# A nanobody against a bacterial acylphosphatase, mutation by mutation

Target, a bacterial acylphosphatase: MTTVRILISGFVQGVGFRHFIKSNAQSLNLTGWVKNIPGGNVEANIQGDEKNIESLIALCKKGPFLSEVENIEVEKNNDSERFDKFEILK

Binder, the starting nanobody: QVQLVESGGGLVQAGGSLRLSCAASGSISEIISMGWYRQAPGKQRDFLAVIESDGDKGYADSVKGRFTISRDNAKNTAYLQMNSLKVEDTAVYYCAADVVGPGFKEYWGQGTQVTVSS

Predicted starting complex, target first:
Amino acid sequence: MTTVRILISGFVQGVGFRHFIKSNAQSLNLTGWVKNIPGGNVEANIQGDEKNIESLIALCKKGPFLSEVENIEVEKNNDSERFDKFEILK
Amino acid sequence: QVQLVESGGGLVQAGGSLRLSCAASGSISEIISMGWYRQAPGKQRDFLAVIESDGDKGYADSVKGRFTISRDNAKNTAYLQMNSLKVEDTAVYYCAADVVGPGFKEYWGQGTQVTVSS
Repeated sequence: MTTVRILISGFVQGVGFRHFIKSNAQSLNLTGWVKNIPGGNVEANIQGDEKNIESLIALCKKGPFLSEVENIEVEKNNDSERFDKFEILK
Repeated sequence: QVQLVESGGGLVQAGGSLRLSCAASGSISEIISMGWYRQAPGKQRDFLAVIESDGDKGYADSVKGRFTISRDNAKNTAYLQMNSLKVEDTAVYYCAADVVGPGFKEYWGQGTQVTVSS
């Protein structure tokens, strides 16, 4: 079990990105959360099987069809917090 | 499989208004966003507006303030209210939907013509 934080930048808010991430995370048996952050970026904290996390990140590089992803920062999160579901946070 | 059907296009005078509708049918339980594009003859297809399932919206700068997107989730229908229409808005208007699944699934309608006369 691995936890990864990602920060997605570009034209990524208001385009369905949070729901895109949640739905794909659920299909990949991943837990955690995603939110829009001030300044226009999307942040997610993703927990589960490392190969499935890599698959979700690959999907995020394309994003929903209206998005324009400029960069994705990926950081391993050593926090011991456990998540039971994948949520969209405010 | 998802099918998108646009309606509400037609001929309108400059300064007028039209409301386009896009009804989604088929395997529609996981439509995450619906949006509108347009394409004038000899030009690339341009993004106009998008609405997420929770109501969050995005607009191209060129139409912000004149066009309004909305969505009726019970009817799986998106609407584009177009006000203060200009001759430059003449184009075929396409609905698109982004559907959850393995990879990235994008569906398009057949398009509806909007013609703005001076």

Acylphosphatases are small enzymes that hydrolyse acyl phosphates. Residues are numbered sequentially along each chain as shown, so the nanobody numbers may differ from standard antibody schemes. Structures and outcomes alike are computed: each result is a predicted change in binding, and nothing has been measured.

The site on the target combines three surfaces. One is a loop containing Val15 and Gly16. Next to it is a helix that offers the positively charged Arg18, then His19, Phe20 and Ser23. The third is a second loop, where Pro64, Phe65 and Leu66 form a greasy patch.

The starting nanobody meets these surfaces with all three of its CDRs. In CDR2, Glu52, Asp54 and Asp56 all form salt bridges with the target's Arg18. In CDR3, Ala96, Asp98, Phe104 and Glu106 gather around the Pro64–Phe65 loop. Ile32 in CDR1 rests on His19 and Phe20, while framework residues Tyr37 and Phe47 reach Leu66.

Each mutant below is compared with the template, meaning the best design so far. A mutant that is predicted to bind better becomes the next template.

## 1. E106I

Regarding the target, the E106I mutant is predicted to be as good a binder as the template, which stays unchanged. Position 106 is in CDR3. Glu106 lies against the target's Phe65, and Ile106 does the same. The swap trades a charged side chain for a greasy one, and the shared contact with an aromatic ring may be why little changes. Elsewhere, the binder's Glu52 loses its hydrogen bond to His19.

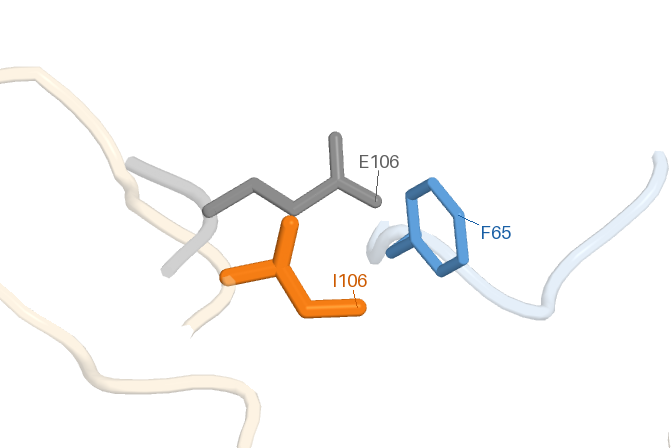
E106I beside the target's Phe65, with the old side chain in gray, the new one in orange and the target's residues in blue. Throughout, dashed lines are the polar contacts of just the one model drawn; a bond that most other predictions lack is treated as absent in the text.

## 2. E52D

Relative to the template, E52D is predicted to bind better, and it is carried forward. In CDR2, Glu52 forms a salt bridge with Arg18, and its side chain hydrogen-bonds to the backbone of Val15 and Gly16 and to His19. Asp52 keeps the salt bridge but gives up those hydrogen bonds. Instead, its own backbone bonds to that of Gly14, and it touches Gly14 and Gly16. Nearby, the binder's Ile32 now reaches Gly16, and Ser33 contacts Val15 and hydrogen-bonds to its backbone. A plausible reading is that the shorter acid keeps the useful charge while letting its neighbors sit closer to the loop.

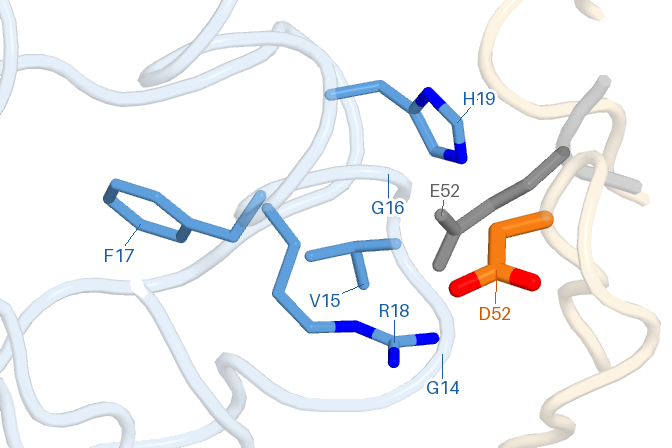
E52D near the target's Gly14, Val15, Gly16 and Arg18.

## 3. S33A and G58N

With S33A and G58N together, the predicted affinity of the binder for the target rises, and both mutations enter the template. In CDR1, Ser33 touches Val15 and hydrogen-bonds to its backbone; Ala33 keeps the touch and loses the bond. In CDR2, Gly58 only grazes Phe11, whereas Asn58 lies against it and its side chain hydrogen-bonds to the backbone of Gln13. Asp98 also loses its contact with Pro64. The new contacts at 58 may outweigh the bond lost at 33, but the two mutations are not tested apart.

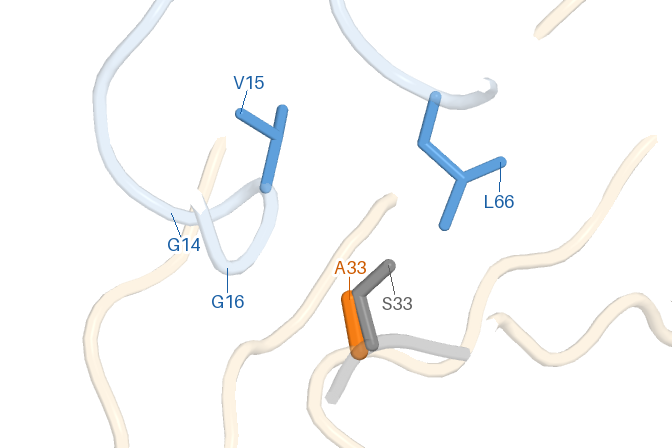
S33A near the target's Val15 and its neighbors Gly14, Gly16 and Leu66.

## 4. D98F

For this binder, D98F is predicted to hinder binding, so the template stays as it was. In CDR3, the side chain of Asp98 hydrogen-bonds to the backbone of Phe65 and rests against that residue. Phe98 loses the bond but spreads over Phe20, Pro64 and Phe65. In this setting, the added greasy contact apparently does not repay the lost hydrogen bond.

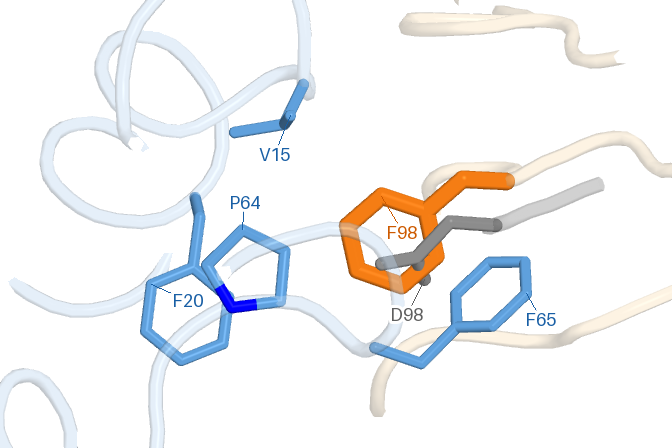
D98F near the target's Val15, Phe20, Pro64 and Phe65.

## 5. D98F and E106D

Regarding the target, the mutant carrying D98F and E106D is predicted to be as good a binder as the template, which is kept. Phe98 again swaps the hydrogen bond for contacts with Phe20, Pro64 and Phe65, and now touches Gly16 too. Asp106 lies against Phe65, as Glu106 did. Other contacts disappear: Ile32 with Phe20, Val50 with Leu66, and the hydrogen bond from Ser53 to His19. Since D98F alone is predicted to be worse, the shorter acid at 106 seems to offset its cost, though the contacts at 106 do not show how.

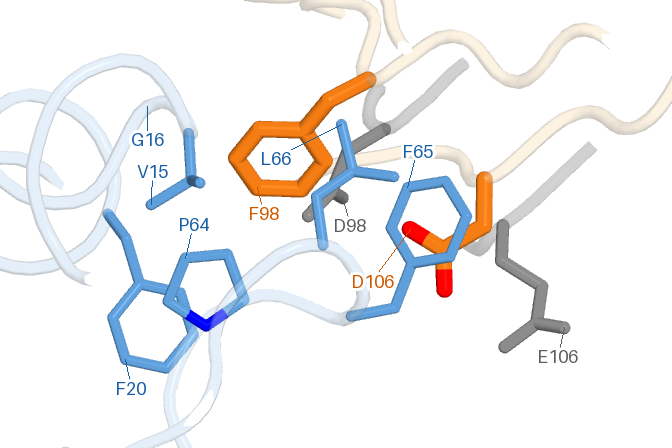
D98F and E106D near the target's Gly16, Phe20, Pro64 and Phe65.

## 6. S53I, K57S, D98F and E106D

Relative to the template, the combination of S53I, K57S, D98F and E106D is predicted to bind better, and all four mutations are carried forward. Phe98 covers Phe20, Pro64 and Phe65, and Asp106 stays against Phe65. In CDR2, Ser53 gives up a hydrogen bond to His19 for an isoleucine that merely skims it, and Lys57 gives up a faint touch on Gly14 for a serine that reaches nothing. Ile32 loses Phe20, and Asp54 loses a hydrogen bond to His19.

The CDR3 pair came out level on this same template, so the gain points to S53I and K57S, jointly or in concert with that pair. The contacts do not explain it.

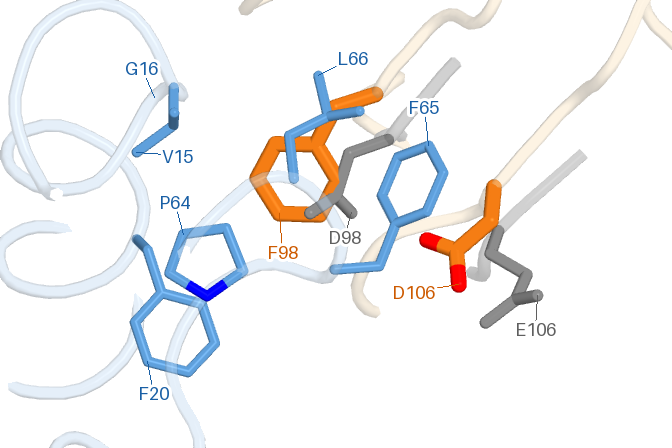
D98F and E106D, two of the four mutations, near the target's Phe20, Pro64 and Phe65.

## 7. I32L and D52Q

With I32L and D52Q, the predicted affinity of the binder for the target falls sharply, and the template is kept. Ile32 touches Gly16 and His19. Asp52 forms the salt bridge with Arg18 and the backbone hydrogen bond with Gly14. For the mutant, the modelling gives no placement that can be trusted, so there are no new contacts to read. Glutamine is neutral and cannot replace the salt bridge, which is a likely part of the loss, although the mutations are not separated here.

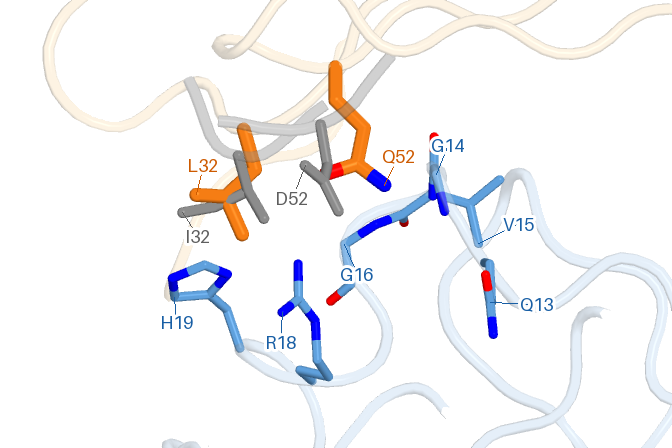
I32L and D52Q near the target's Gly14, Gly16, Arg18 and His19.

## 8. S29G, V99I and G101R

For this binder, the set S29G, V99I and G101R is predicted to hinder binding, and the template does not change. Position 29 is in CDR1; 99 and 101 are in CDR3. None of the three has a lasting contact with the target, before or after. The contacts therefore offer no explanation, and the set does not show which mutation matters.

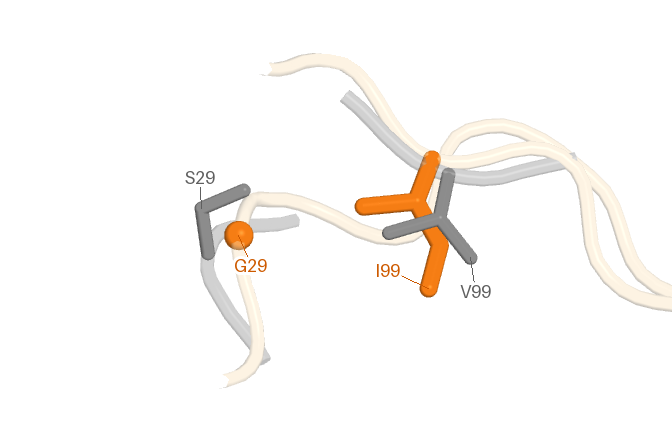
S29G and V99I, with no target residue close enough to be drawn.

## 9. A97Y

Regarding the target, the A97Y mutant is predicted to be a much worse binder than the template, which stays in place. Ala97, in CDR3, only brushes Phe65. With tyrosine there, the model finds no reliable arrangement of the complex. Tyrosine is far bulkier than alanine, so crowding is a reasonable suspicion, but there is no dependable structure to confirm it.

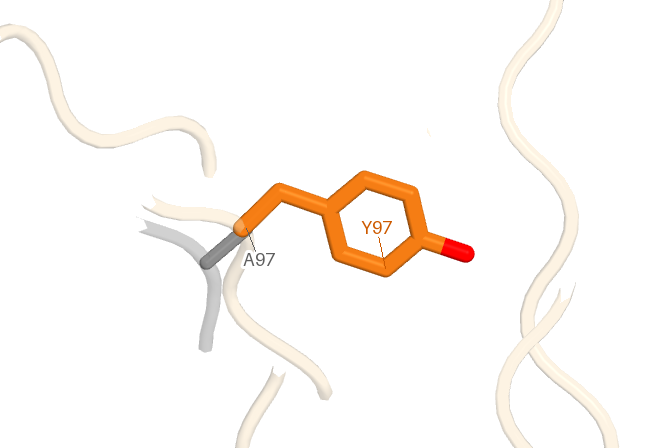
A97Y in CDR3, with no target residue close enough to be drawn.

## 10. S57T, V100L and G101Q

Relative to the template, the mutant with S57T, V100L and G101Q is predicted to bind better, and all three mutations are carried forward. Neither Thr57 in CDR2 nor Gln101 in CDR3 makes a lasting contact with the target, just like the residues they replace. Leu100, also in CDR3, gains only a glancing touch on Ser23, and Val50 loses Phe11. These contacts are too slight to account for the gain, and no single mutation can claim it.

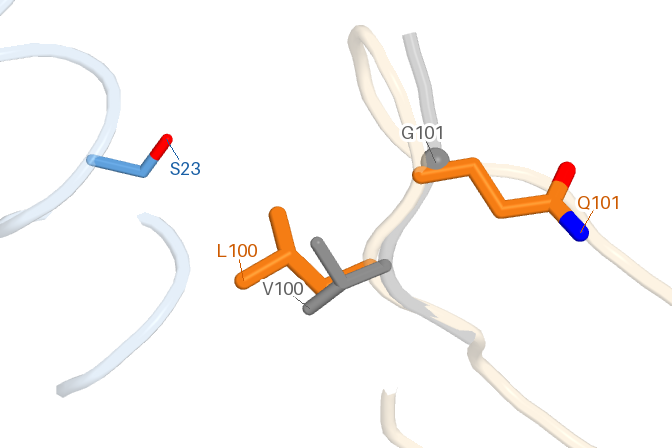
V100L and G101Q near the target's Ser23.

## 11. A33D

With A33D, the predicted affinity of the binder for the target drops steeply, and the template is retained. Ala33 sits against Val15, a greasy residue. The model cannot place the Asp33 mutant with any confidence. A negative charge facing valine, with no partner known there, is a poor match and probably contributes. As a single mutation, this result belongs to position 33 alone.

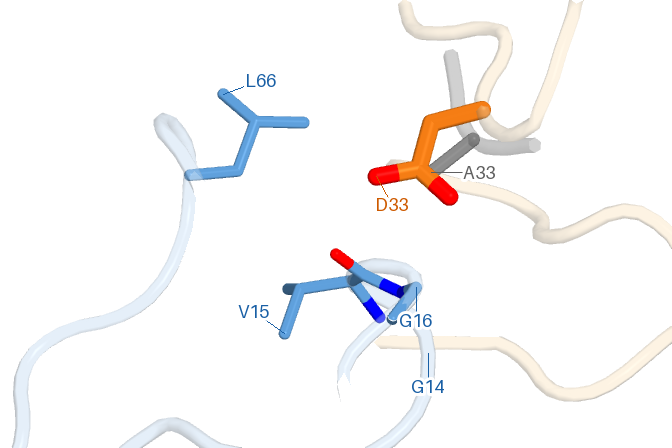
A33D near the target's Val15 and its neighbors Gly14, Gly16 and Leu66.

## 12. Y59F and D106N

For this binder, Y59F with D106N is predicted to be binding-neutral, so the template stands. In CDR2, Tyr59 grazes Phe11, and Phe59 does likewise. In CDR3, Asn106 lies against Phe65 just as Asp106 does. The contacts survive both changes, which fits the level result and suggests that a charge at 106 is not essential.

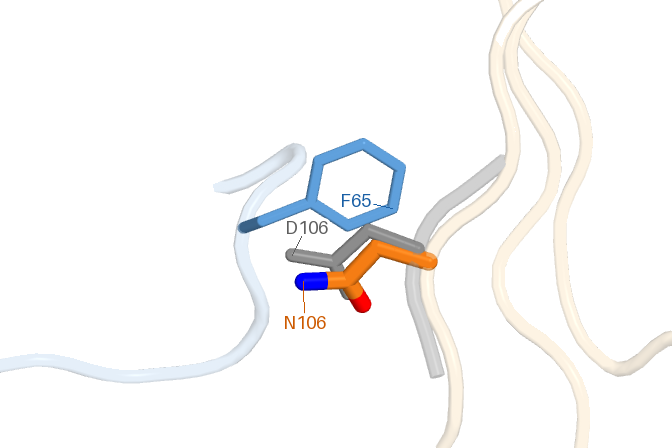
D106N beside the target's Phe65.

## 13. N58H, F98W and D106A

Regarding the target, the mutant with N58H, F98W and D106A is predicted to be a far worse binder than the template, which is kept. Three established sets of contacts are put at risk at once: Asn58 with Phe11 and the backbone of Gln13, Phe98 with Phe20, Pro64 and Phe65, and Asp106 with Phe65. No dependable pose emerges for the mutant, so the damage cannot be assigned to any one of them.

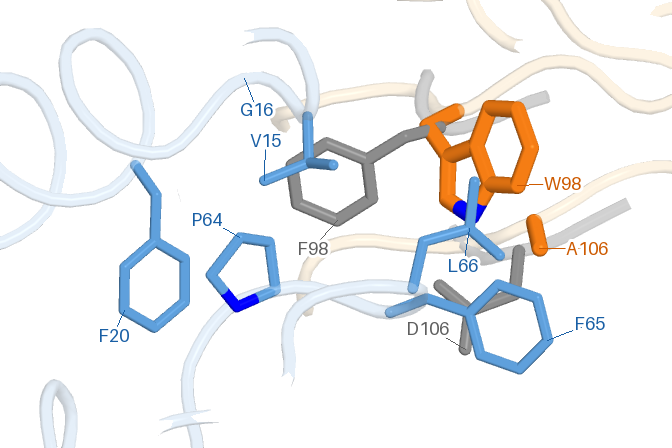
F98W and D106A near the target's Phe20, Pro64 and Phe65.

## 14. F98Y and Y107F

Relative to the template, the mutant with F98Y and Y107F is predicted to bind worse, and neither mutation is carried forward. Tyr98 still meets Pro64 and Phe65 but loses Phe20. Phe107 loses the light touch that Tyr107 has on Phe65, while Val50 gains Phe11. The missing contact with Phe20 may be part of the cost, but the two mutations are not separated.

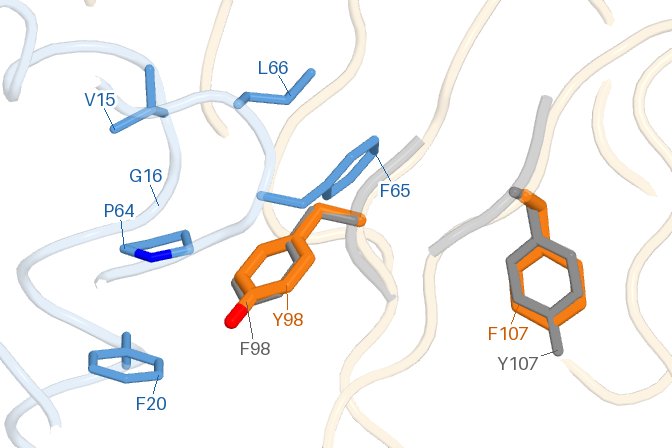
F98Y and Y107F near the target's Phe20, Pro64 and Phe65.

## 15. A33V, V50Y, N58P and D106E

With A33V, V50Y, N58P and D106E, the predicted affinity of the binder for the target falls heavily, and the template remains. Several contacts grow: Val33 adds Leu66 to Val15, Tyr50 gains Phe11 while losing Gly14, and Phe98 gains Leu66. Others go. Pro58 keeps Phe11 and touches Gly14 but loses the hydrogen bond to Gln13, and Glu106 only skims Phe65. Asp52 loses its backbone bond with Gly14, Ile32 loses Gly16, and Tyr37 loses Leu66. The lost hydrogen bonds may outweigh the added bulk, though no one mutation can be blamed.

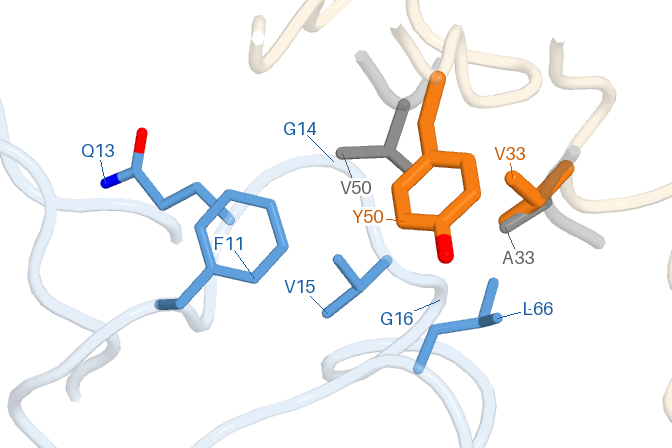
A33V and V50Y near the target's Phe11, Val15 and Leu66.

## 16. F98D

For this binder, F98D is predicted to hinder binding severely, so the template keeps Phe98. Asp98 recovers the hydrogen bond to the backbone of Phe65 and touches Phe65 and Leu66, but it abandons Phe20 and Pro64. Phe104 also loses Ser23. There are gains elsewhere: Ile53 meets His19, Asp54 hydrogen-bonds to His19, and Leu100 meets Ser23. They do not rescue the mutant. In this later template, greasy cover over Phe20 and Pro64 appears to be worth more than the hydrogen bond, the reverse of what D98F alone suggested earlier.

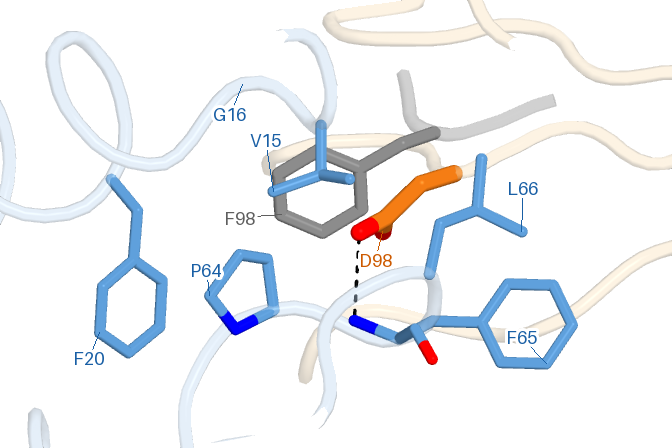
F98D near the target's Phe20, Pro64, Phe65 and Leu66.

## 17. A33P, V50I and Y107W

Regarding the target, the mutant with A33P, V50I and Y107W is predicted to be a much worse binder than the template, which is unchanged. Pro33 still touches Val15. Ile50 keeps Val15 and Leu66 but loses Gly14, and Trp107 loses the faint touch on Phe65. Asp52 loses its backbone bond with Gly14, and Ile32 loses both Gly16 and His19. New contacts to His19 from Ile31, Ile53 and Asp54 do not compensate. The weakened hold on the Gly14–Gly16 loop is a likely factor, with the three mutations left unseparated.

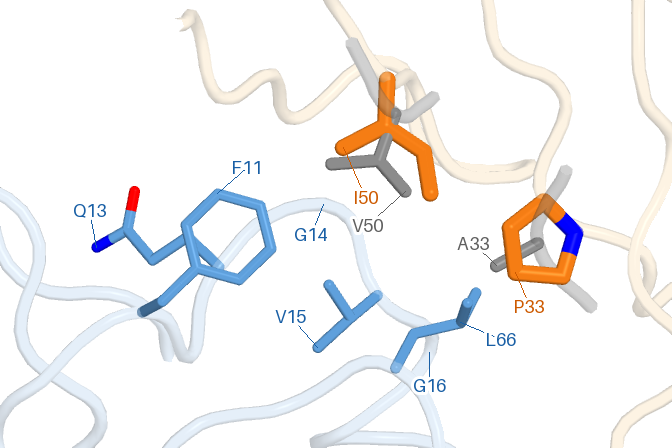
A33P and V50I near the target's Gly14, Val15 and Leu66.

## 18. I32L, M34F, D56Y and F104M

Relative to the template, the mutant with I32L, M34F, D56Y and F104M is predicted to bind about equally well, and the template stays. Leu32 keeps His19 but loses Gly16. Phe34 grazes Leu66, as Met34 does, and Met104 holds Phe20 and Ser23, as Phe104 does. Tyr56 replaces a salt bridge with Arg18 and a hydrogen bond to Asn36 with plain contact on both. Phe47 loses Phe11. Asp52 and Asp54 still pair with Arg18, which may be why losing the third acid costs little.

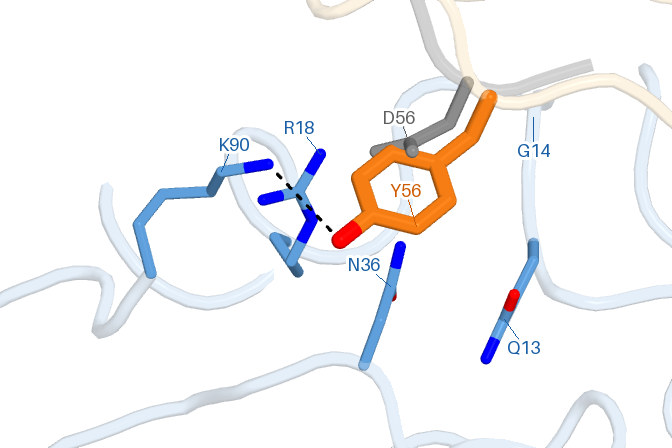
D56Y near the target's Arg18 and Asn36.

## The final design

The best design overall is the template that emerged from mutant 10. It is predicted to bind far better than the starting nanobody, and its modelled interface is confident. It carries S33A, E52D, S53I, K57T, G58N, D98F, V100L, G101Q and E106D.

Final binder: QVQLVESGGGLVQAGGSLRLSCAASGSISEIIAMGWYRQAPGKQRDFLAVIDIDGDTNYADSVKGRFTISRDNAKNTAYLQMNSLKVEDTAVYYCAAFVLQPGFKDYWGQGTQVTVSS

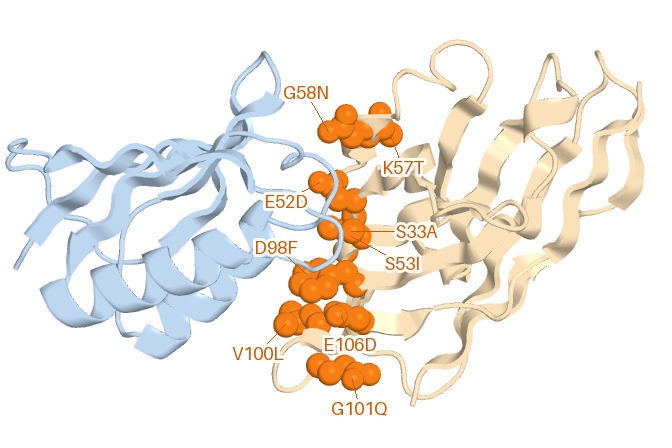
The whole final complex, with the target in pale blue, the binder in pale orange and the side chains that differ from the start as orange spheres.

## What this target wants from a binder

The predictions favor negative charge facing the target's Arg18. Aspartate at 52 is preferred to glutamate, and the one set with neutral glutamine there fares very badly. Its partner mutation, I32L, is tolerated in a later set, which adds to the suspicion against glutamine. Position 56 looks more forgiving, since tyrosine is accepted there within a neutral set.

Around the Val15 loop, they favor a small, uncharged residue at 33. Alanine serves well, aspartate alone is predicted to be very damaging, and valine and proline appear only in sets that fare badly. Valine at 50 and asparagine at 58 are the best-supported choices, though their replacements were never tested alone.

Over Phe20, Pro64 and Phe65, the final design favors phenylalanine at 98. That preference depends on context: the same mutation alone is predicted to hurt an earlier template, while reverting it later comes out far worse. Position 106 seems to need contact with Phe65 more than any particular charge, as isoleucine, aspartate and asparagine all prove acceptable in at least one setting. Position 97 is best kept small.

Finally, some predicted gains, including those involving 53, 57, 100 and 101, come without contacts to explain them. They are worth keeping in this design, but they are weak grounds for a general rule.